Target, a RelA/SpoT domain-containing protein from Raineyella antarctica (possibly a single domain of it): MVTANVALRQMCRRLGLNAKVTQRLKRMETIRDKLLREPGLNLDRMQDFGGCRVIVPTIEDAYRLRDRILRRHPDARVKDYVAEPRGSGYRAIHVIAEYGLPKKPIEIQIRTPEMHEWADMVERVSGMLGINYKQEGHAEFQLWAKVLSRILELQAAGRPVPEALRENYAAVTQRLFRDLEGR

Starting minibinder, 67 residues: MSEEEKKLVEAAKELLKKFNEKDGLKLKYLALRTPFGTIIVTADGKAYFVKDEEEAKKIEEEIEKER

Structure prediction before any mutation:
Amino acid sequence: MVTANVALRQMCRRLGLNAKVTQRLKRMETIRDKLLREPGLNLDRMQDFGGCRVIVPTIEDAYRLRDRILRRHPDARVKDYVAEPRGSGYRAIHVIAEYGLPKKPIEIQIRTPEMHEWADMVERVSGMLGINYKQEGHAEFQLWAKVLSRILELQAAGRPVPEALRENYAAVTQRLFRDLEGR
Amino acid sequence: MSEEEKKLVEAAKELLKKFNEKDGLKLKYLALRTPFGTIIVTADGKAYFVKDEEEAKKIEEEIEKER
Repeated sequence: MVTANVALRQMCRRLGLNAKVTQRLKRMETIRDKLLREPGLNLDRMQDFGGCRVIVPTIEDAYRLRDRILRRHPDARVKDYVAEPRGSGYRAIHVIAEYGLPKKPIEIQIRTPEMHEWADMVERVSGMLGINYKQEGHAEFQLWAKVLSRILELQAAGRPVPEALRENYAAVTQRLFRDLEGR
Repeated sequence: MSEEEKKLVEAAKELLKKFNEKDGLKLKYLALRTPFGTIIVTADGKAYFVKDEEEAKKIEEEIEKER
């Protein structure tokens, strides 16, 4: 984890990227809940739950960083949620590469500022509404998050937000907040 | 305010009302960030829609100072 954080900062510096690198650790309560639900997990696998987040200025910078990581770690796995966003509208590039001694897989999330803003807004609203949006259901929440993602993408690109999309966002938000009885 | 902004404000007002009346919370206000600005609605019925995040913070601070 520290080794991955240091390596990523050095890569960003060598690429000339204005990047913010932070370390992500999963909360212990989430890990404990997983162990209680799924017998057969052992403690050695819990050490693999760490990760890093890198915020870079542009999508082009995100792909430049991905390519540099792949050059250093040719066996790394890539999930390109910019090309194929999740149904919720989540966009990022995930690179899973091995770091440290002994080497462990670390998930690196590469985001632009608007992708990070989207994730923060989604987390805040889901917490406010008491929604576990990672499970099935919550169609209105998923639509809201997807519409939000499109709006933030346009704004980050300096493009106007069409009136129809503004109207859709307001209508979906209104429906989402009225449908709280199912929480 | 545009029609879209009015709908977002009304949605936030309904949510604050639900939290205080049905869920038993005692919130003085609710702040909701949207891609078009921050909505602030208060328990006494005031509503603000501001694009400047610093202005929104000042409004929240003023509300928190009230009894």

The site was a mostly helical surface of the target, with a nonpolar stretch around M128, L129 and F177, another around L148, I151 and Y169, and charged side chains nearby. The binder met it with its first helix, its first strand and the loop after that strand. Nothing here was measured: the structures and outcomes were all computed.

## Round 1: L30K

According to the prediction, L30K bound far worse than the current lead, at this point the starting design. The binder's strand residue L30 had only grazed target M128, and with lysine the complex could not be modelled reliably. A charge was probably hard to accommodate beside that methionine, or within the binder's own packing.

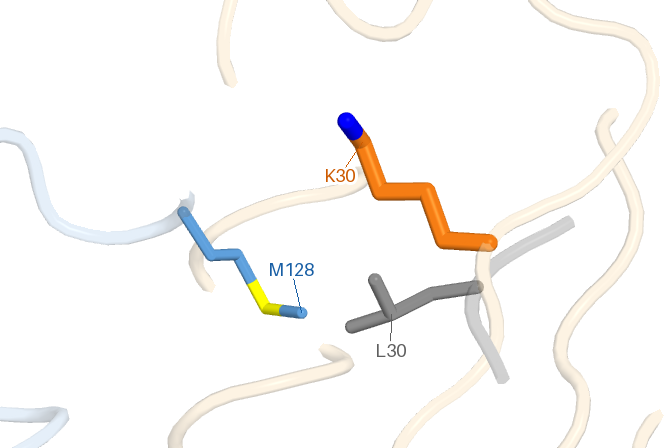
L30K laid onto the earlier pose near target M128, with the old side chain gray, the new one orange and target residues blue. Each close-up shows one of several predicted models, with close polar atoms joined by dashes; the text goes by what most predictions agree on, which may be fewer bonds.

## Round 2: T34D

T34D presumably left the binder far inferior to the current lead in binding. T34, in the same strand, had lightly touched target M121 and Y169; the aspartate variant found no dependable pose. Threonine's branched side chain suits strands, whereas aspartate suits them poorly and is costly to shield from water, so either effect may have mattered.

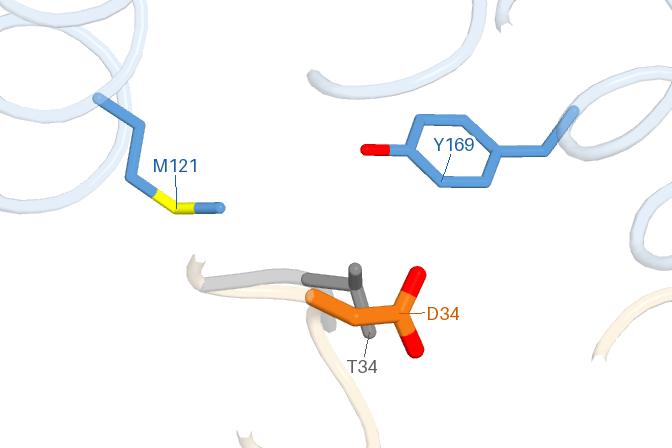
T34D overlaid on the earlier pose, with target M121 and Y169.

## Round 3: K18E/A31Y

With K18E/A31Y, predicted affinity dropped far below that of the current lead. The binder's helix residue K18 had brushed target L180, and its strand residue A31 had made no lasting target contact. The variant could not be placed with confidence, and those sparse contacts did not reveal whether the charge reversal or the added bulk was responsible.

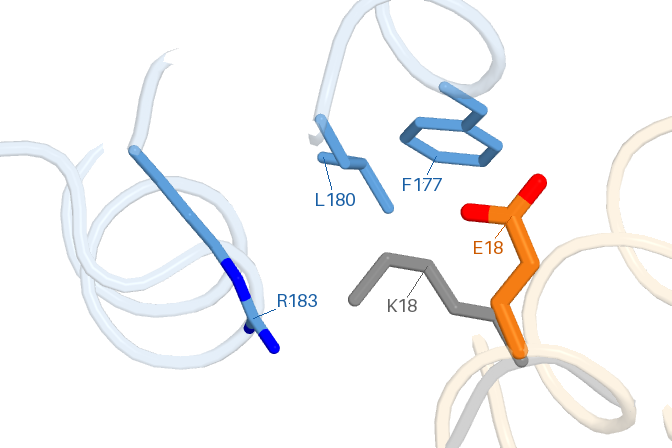
K18E on the earlier pose, with target F177, L180 and R183.

## Round 4: F36L

For F36L, modelled binding was much weaker than that of the current lead. The binder's loop residue F36 had rested against target I151, R166 and Y169, and leucine left the docking uncertain. Leucine is nonpolar too, which suggested that this spot needed the size and flat shape of the ring.

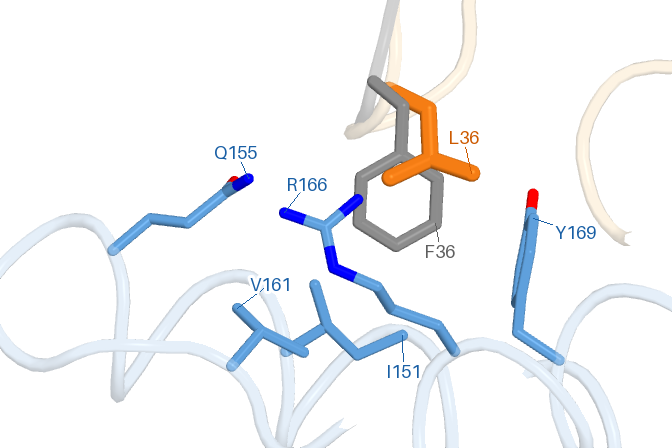
F36L superimposed on the earlier pose, among target I151, Q155, V161, R166 and Y169.

## Round 5: F36W

Computed against the current lead, F36W was strongly negative for binding. Tryptophan offered a larger ring to target I151, R166 and Y169, yet no convincing pose emerged. With both a smaller and a larger side chain faring badly, the space seemed closely matched to phenylalanine.

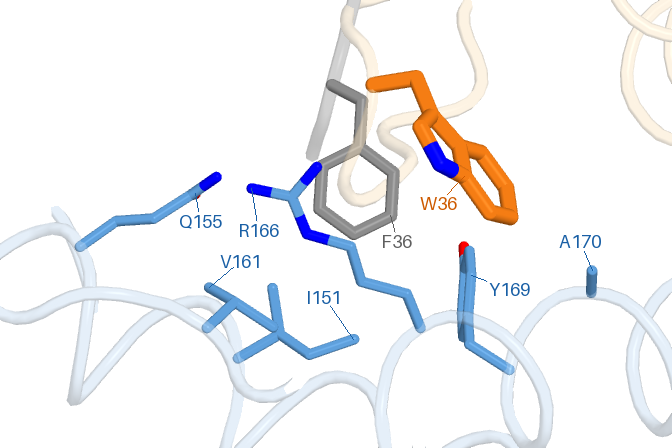
F36W among target I151, Q155, V161, R166, Y169 and A170.

## Round 6: D23E

With D23E in place, predicted binding stayed about level, and the current lead was retained. D23, in the binder's first helix, had only skimmed target R183, and glutamate made no persistent contact. The swap preserved the charge at a peripheral position, so little was likely at stake.

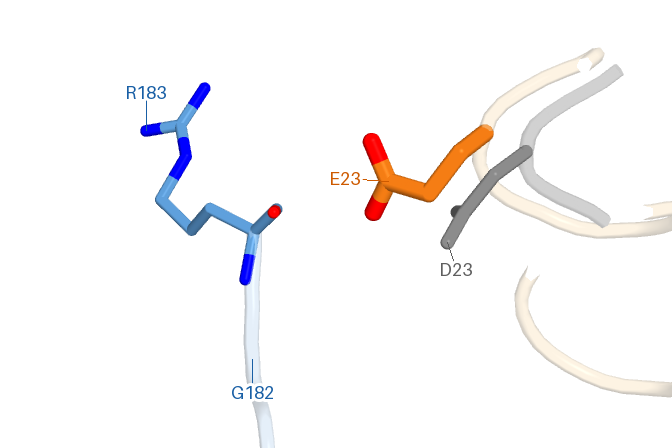
D23E near target G182 and R183.

## Round 7: L8I

The prediction had L8I binding far worse than the current lead. The binder's helix residue L8 had nestled against target Y169, A170 and T173; isoleucine gave no trustworthy pose. The two are isomers, but isoleucine branches closer to the backbone and is less comfortable in a helix. Shape apparently mattered here beyond nonpolar character.

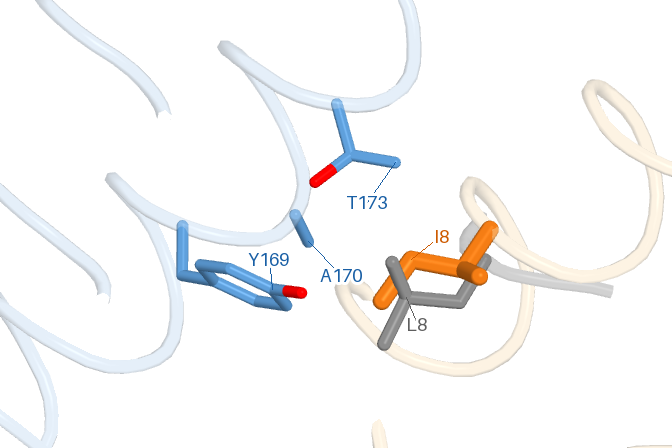
L8I placed on the earlier pose, with target Y169, A170 and T173.

## Round 8: L15I/R33K

L15I/R33K presumably made a poorer binder than the current lead. In the binder's helix, L15 had contacted target M128, L129 and F177; isoleucine kept M128 and F177 but traded L129 for L180. In the strand, lysine preserved R33's salt bridge to target E117 but lost its packing against that residue. Either change could have loosened the fit, and they were not tested apart.

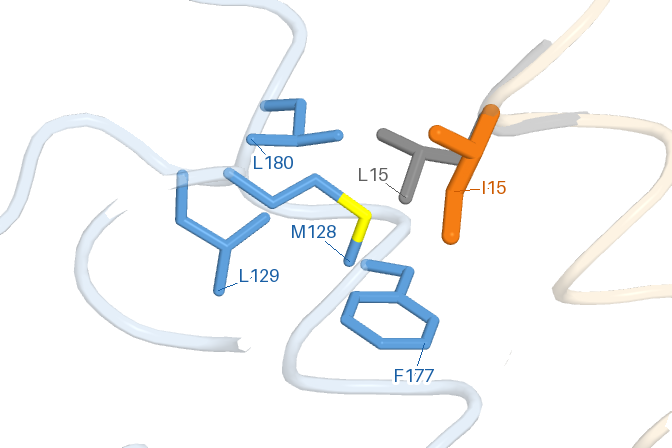
L15I with target M128, L129, F177 and L180.

## Round 9: K7L

K7L lowered the expected affinity relative to the current lead. Both side chains at this binder helix position lay against target A170, so the contacts did not explain the loss. Lysine may have been the better match for a partly exposed spot near the target's acidic residues.

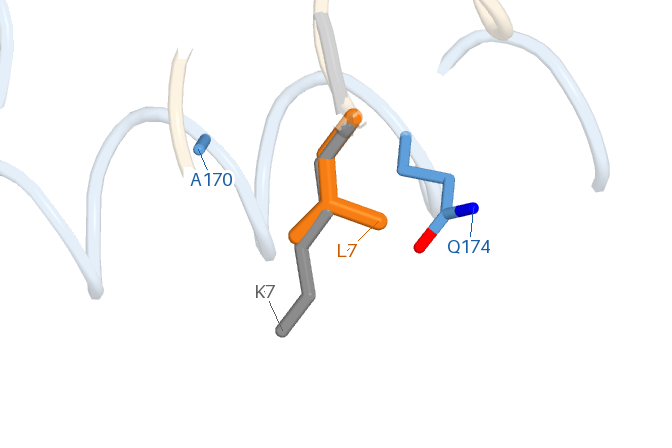
K7L beside target A170 and Q174.

## Round 10: A31S/L32F

For A31S/L32F, modelled binding was stronger than that of the current lead, and this variant took its place. In the binder's strand, L32 had touched target F177; phenylalanine kept that contact and also reached T173. Neither alanine nor serine at position 31 engaged the target consistently. Fuller packing by the aromatic ring was a plausible explanation, although neither swap was tested alone.

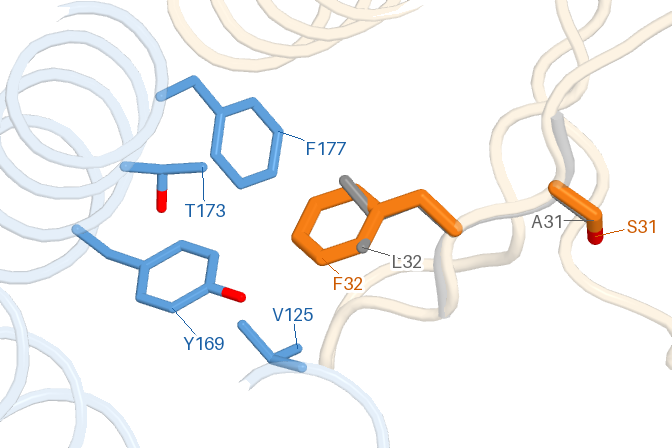
L32F and A31S, with target V125, Y169, T173 and F177.

## Round 11: K18Y/F36Y

The computed effect of K18Y/F36Y on binding was strongly negative against the current lead. In that lead, binder K18 lay against target E181, and binder F36 against target I151, R166 and Y169. The variant had no reliable pose. An added hydroxyl could have crowded the apparently snug space at position 36, but losing the lysine beside an acid could also have hurt.

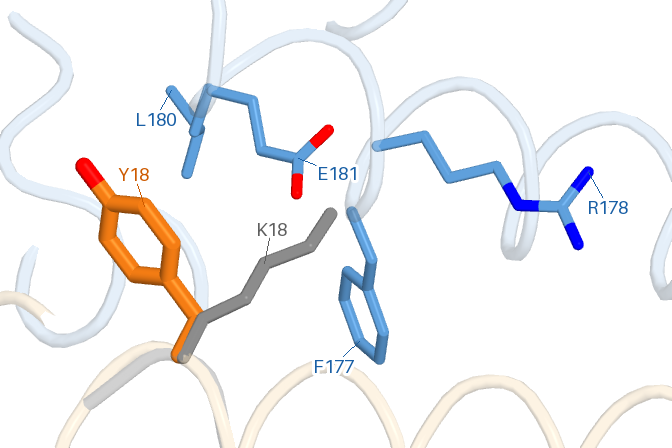
K18Y set onto the earlier pose, with target F177, R178, L180 and E181.

## Round 12: E4S

With E4S in place, predicted binding rose, and the swap joined A31S/L32F in the current lead. E4, early in the binder's first helix, had touched target R166, E167 and A170, but its negative charge sat close to target E163 and E167. Serine retained only the R166 contact, while in the binder's loop P35 gained target M121 and F36 gained target V161. Relief of charge repulsion probably outweighed the lost packing and may have let the loop settle more closely.

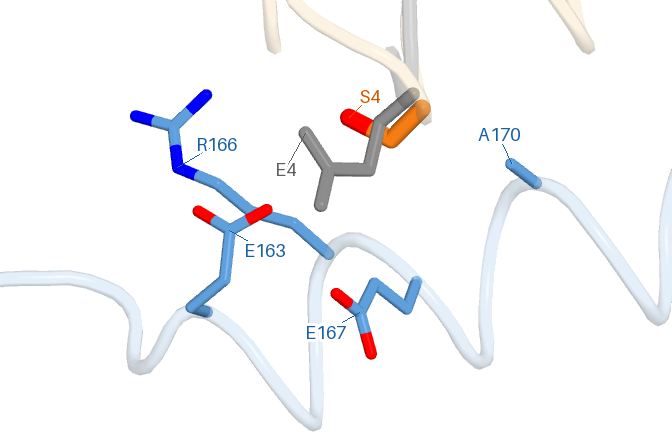
E4S with target E163, R166, E167 and A170.

## Round 13: E14P/F32P

According to the prediction, E14P/F32P bound much more poorly than the current lead. Binder E14 had formed a salt bridge with target R178, and binder F32 had by now been contacting target V125 as well as T173 and F177. No credible pose remained. The swaps removed both side chains and put proline, which lacks a backbone hydrogen-bond donor, into a helix and a strand. Either could have disturbed the fold as well as the interface.

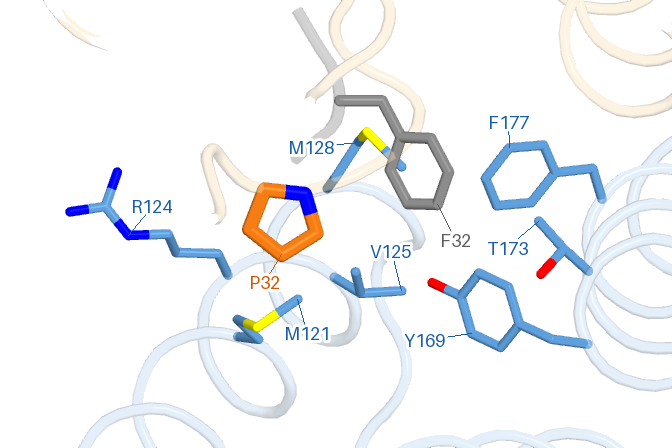
F32P mapped onto the earlier pose, with target residues including V125, T173 and F177.

## Round 14: P35I

P35I presumably made binding far inferior to that of the current lead. The binder's loop residue P35 had fitted among target M121, L148, I151, L152 and Y169, with a backbone hydrogen bond to Q155. Isoleucine kept only I151 and Y169. Binder F36 picked up target Y169, but binder S4 lost target R166, and binder F32 lost target V125 and T173. Proline's compact, rigid ring probably held the loop in a shape that helped seat the rest of the binder.

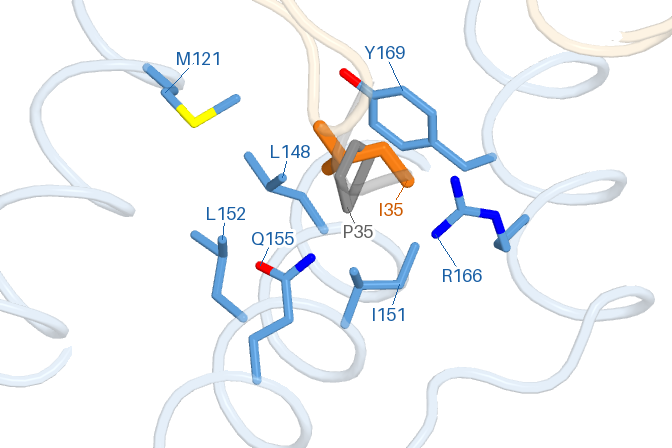
P35I among target M121, L148, I151, L152, Q155, R166 and Y169.

## Round 15: A12V

A12V sharply lowered the computed affinity relative to the current lead. The binder's helix residue A12 had just reached target F177, and valine made no stable target contact. Further away, binder S4 lost target R166 and binder P35 lost target M121. The bulkier, branched side chain may have shifted the helix against the rest of the binder.

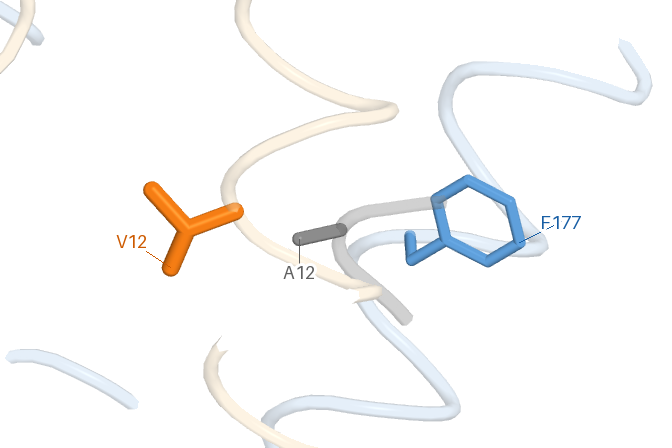
A12V near target F177.

## Round 16: K7E/P35R

For K7E/P35R, predicted binding was far weaker than that of the current lead. Binder K7 had lain against target A170 and Q174, and binder P35 had filled the nonpolar hollow beside target Q155. The variant adopted a different pose in which neither new residue held a target contact. Arginine was likely a poor fit for that hollow, and glutamate brought negative charge back toward the target's acids, but their effects could not be separated.

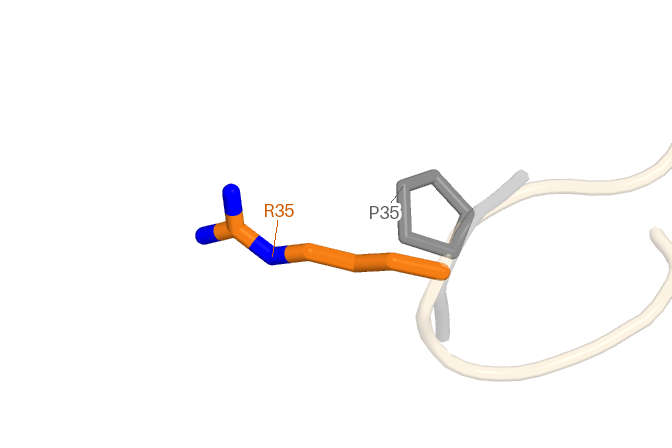
P35R, with the old binder laid onto the new pose and no target residue close enough to be drawn.

## The resulting design

The best design overall carried E4S/A31S/L32F. It was predicted to bind far better than the start, with a confidently modelled interface.

Its sequence: MSESEKKLVEAAKELLKKFNEKDGLKLKYLSFRTPFGTIIVTADGKAYFVKDEEEAKKIEEEIEKER

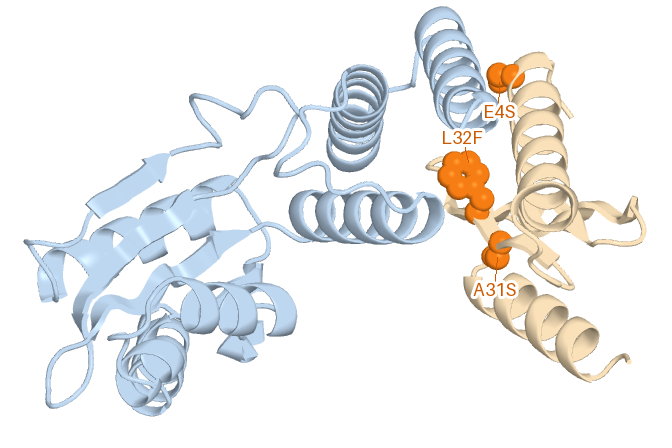
The whole final complex, with the target pale blue, the binder pale orange and the side chains that differ from the start as orange spheres.

## What the target wants

The predictions favored closely fitted nonpolar side chains at the center. In the binder's loop, that meant proline at 35, set among target M121, L148, I151, L152 and Y169, and phenylalanine at 36, against target I151, V161 and R166. In the helix, they favored leucine at 8 and alanine at 12, while A11, L15 and F19 covered the target surface around M128 and F177. In the strand, they favored keeping L30 and T34, with F32, gained alongside S31, lying against target V125, T173 and F177.

At the rim, the predictions favored a small neutral residue at binder position 4, near target E163 and E167, and lysine over leucine at 7. The modelled salt bridges, binder E14 to target R178 and binder R33 to target E117, looked worth keeping, though neither was probed alone. Binder position 23 accepted either acid.

The predictions argued against charge at binder positions 30 and 34, an acid at 4, branching near the backbone at 8 and 12, and every replacement tried at 35 or 36. Proline within the helix or strand was also suspect. Even chemically conservative swaps were costly where the modelled fit was close.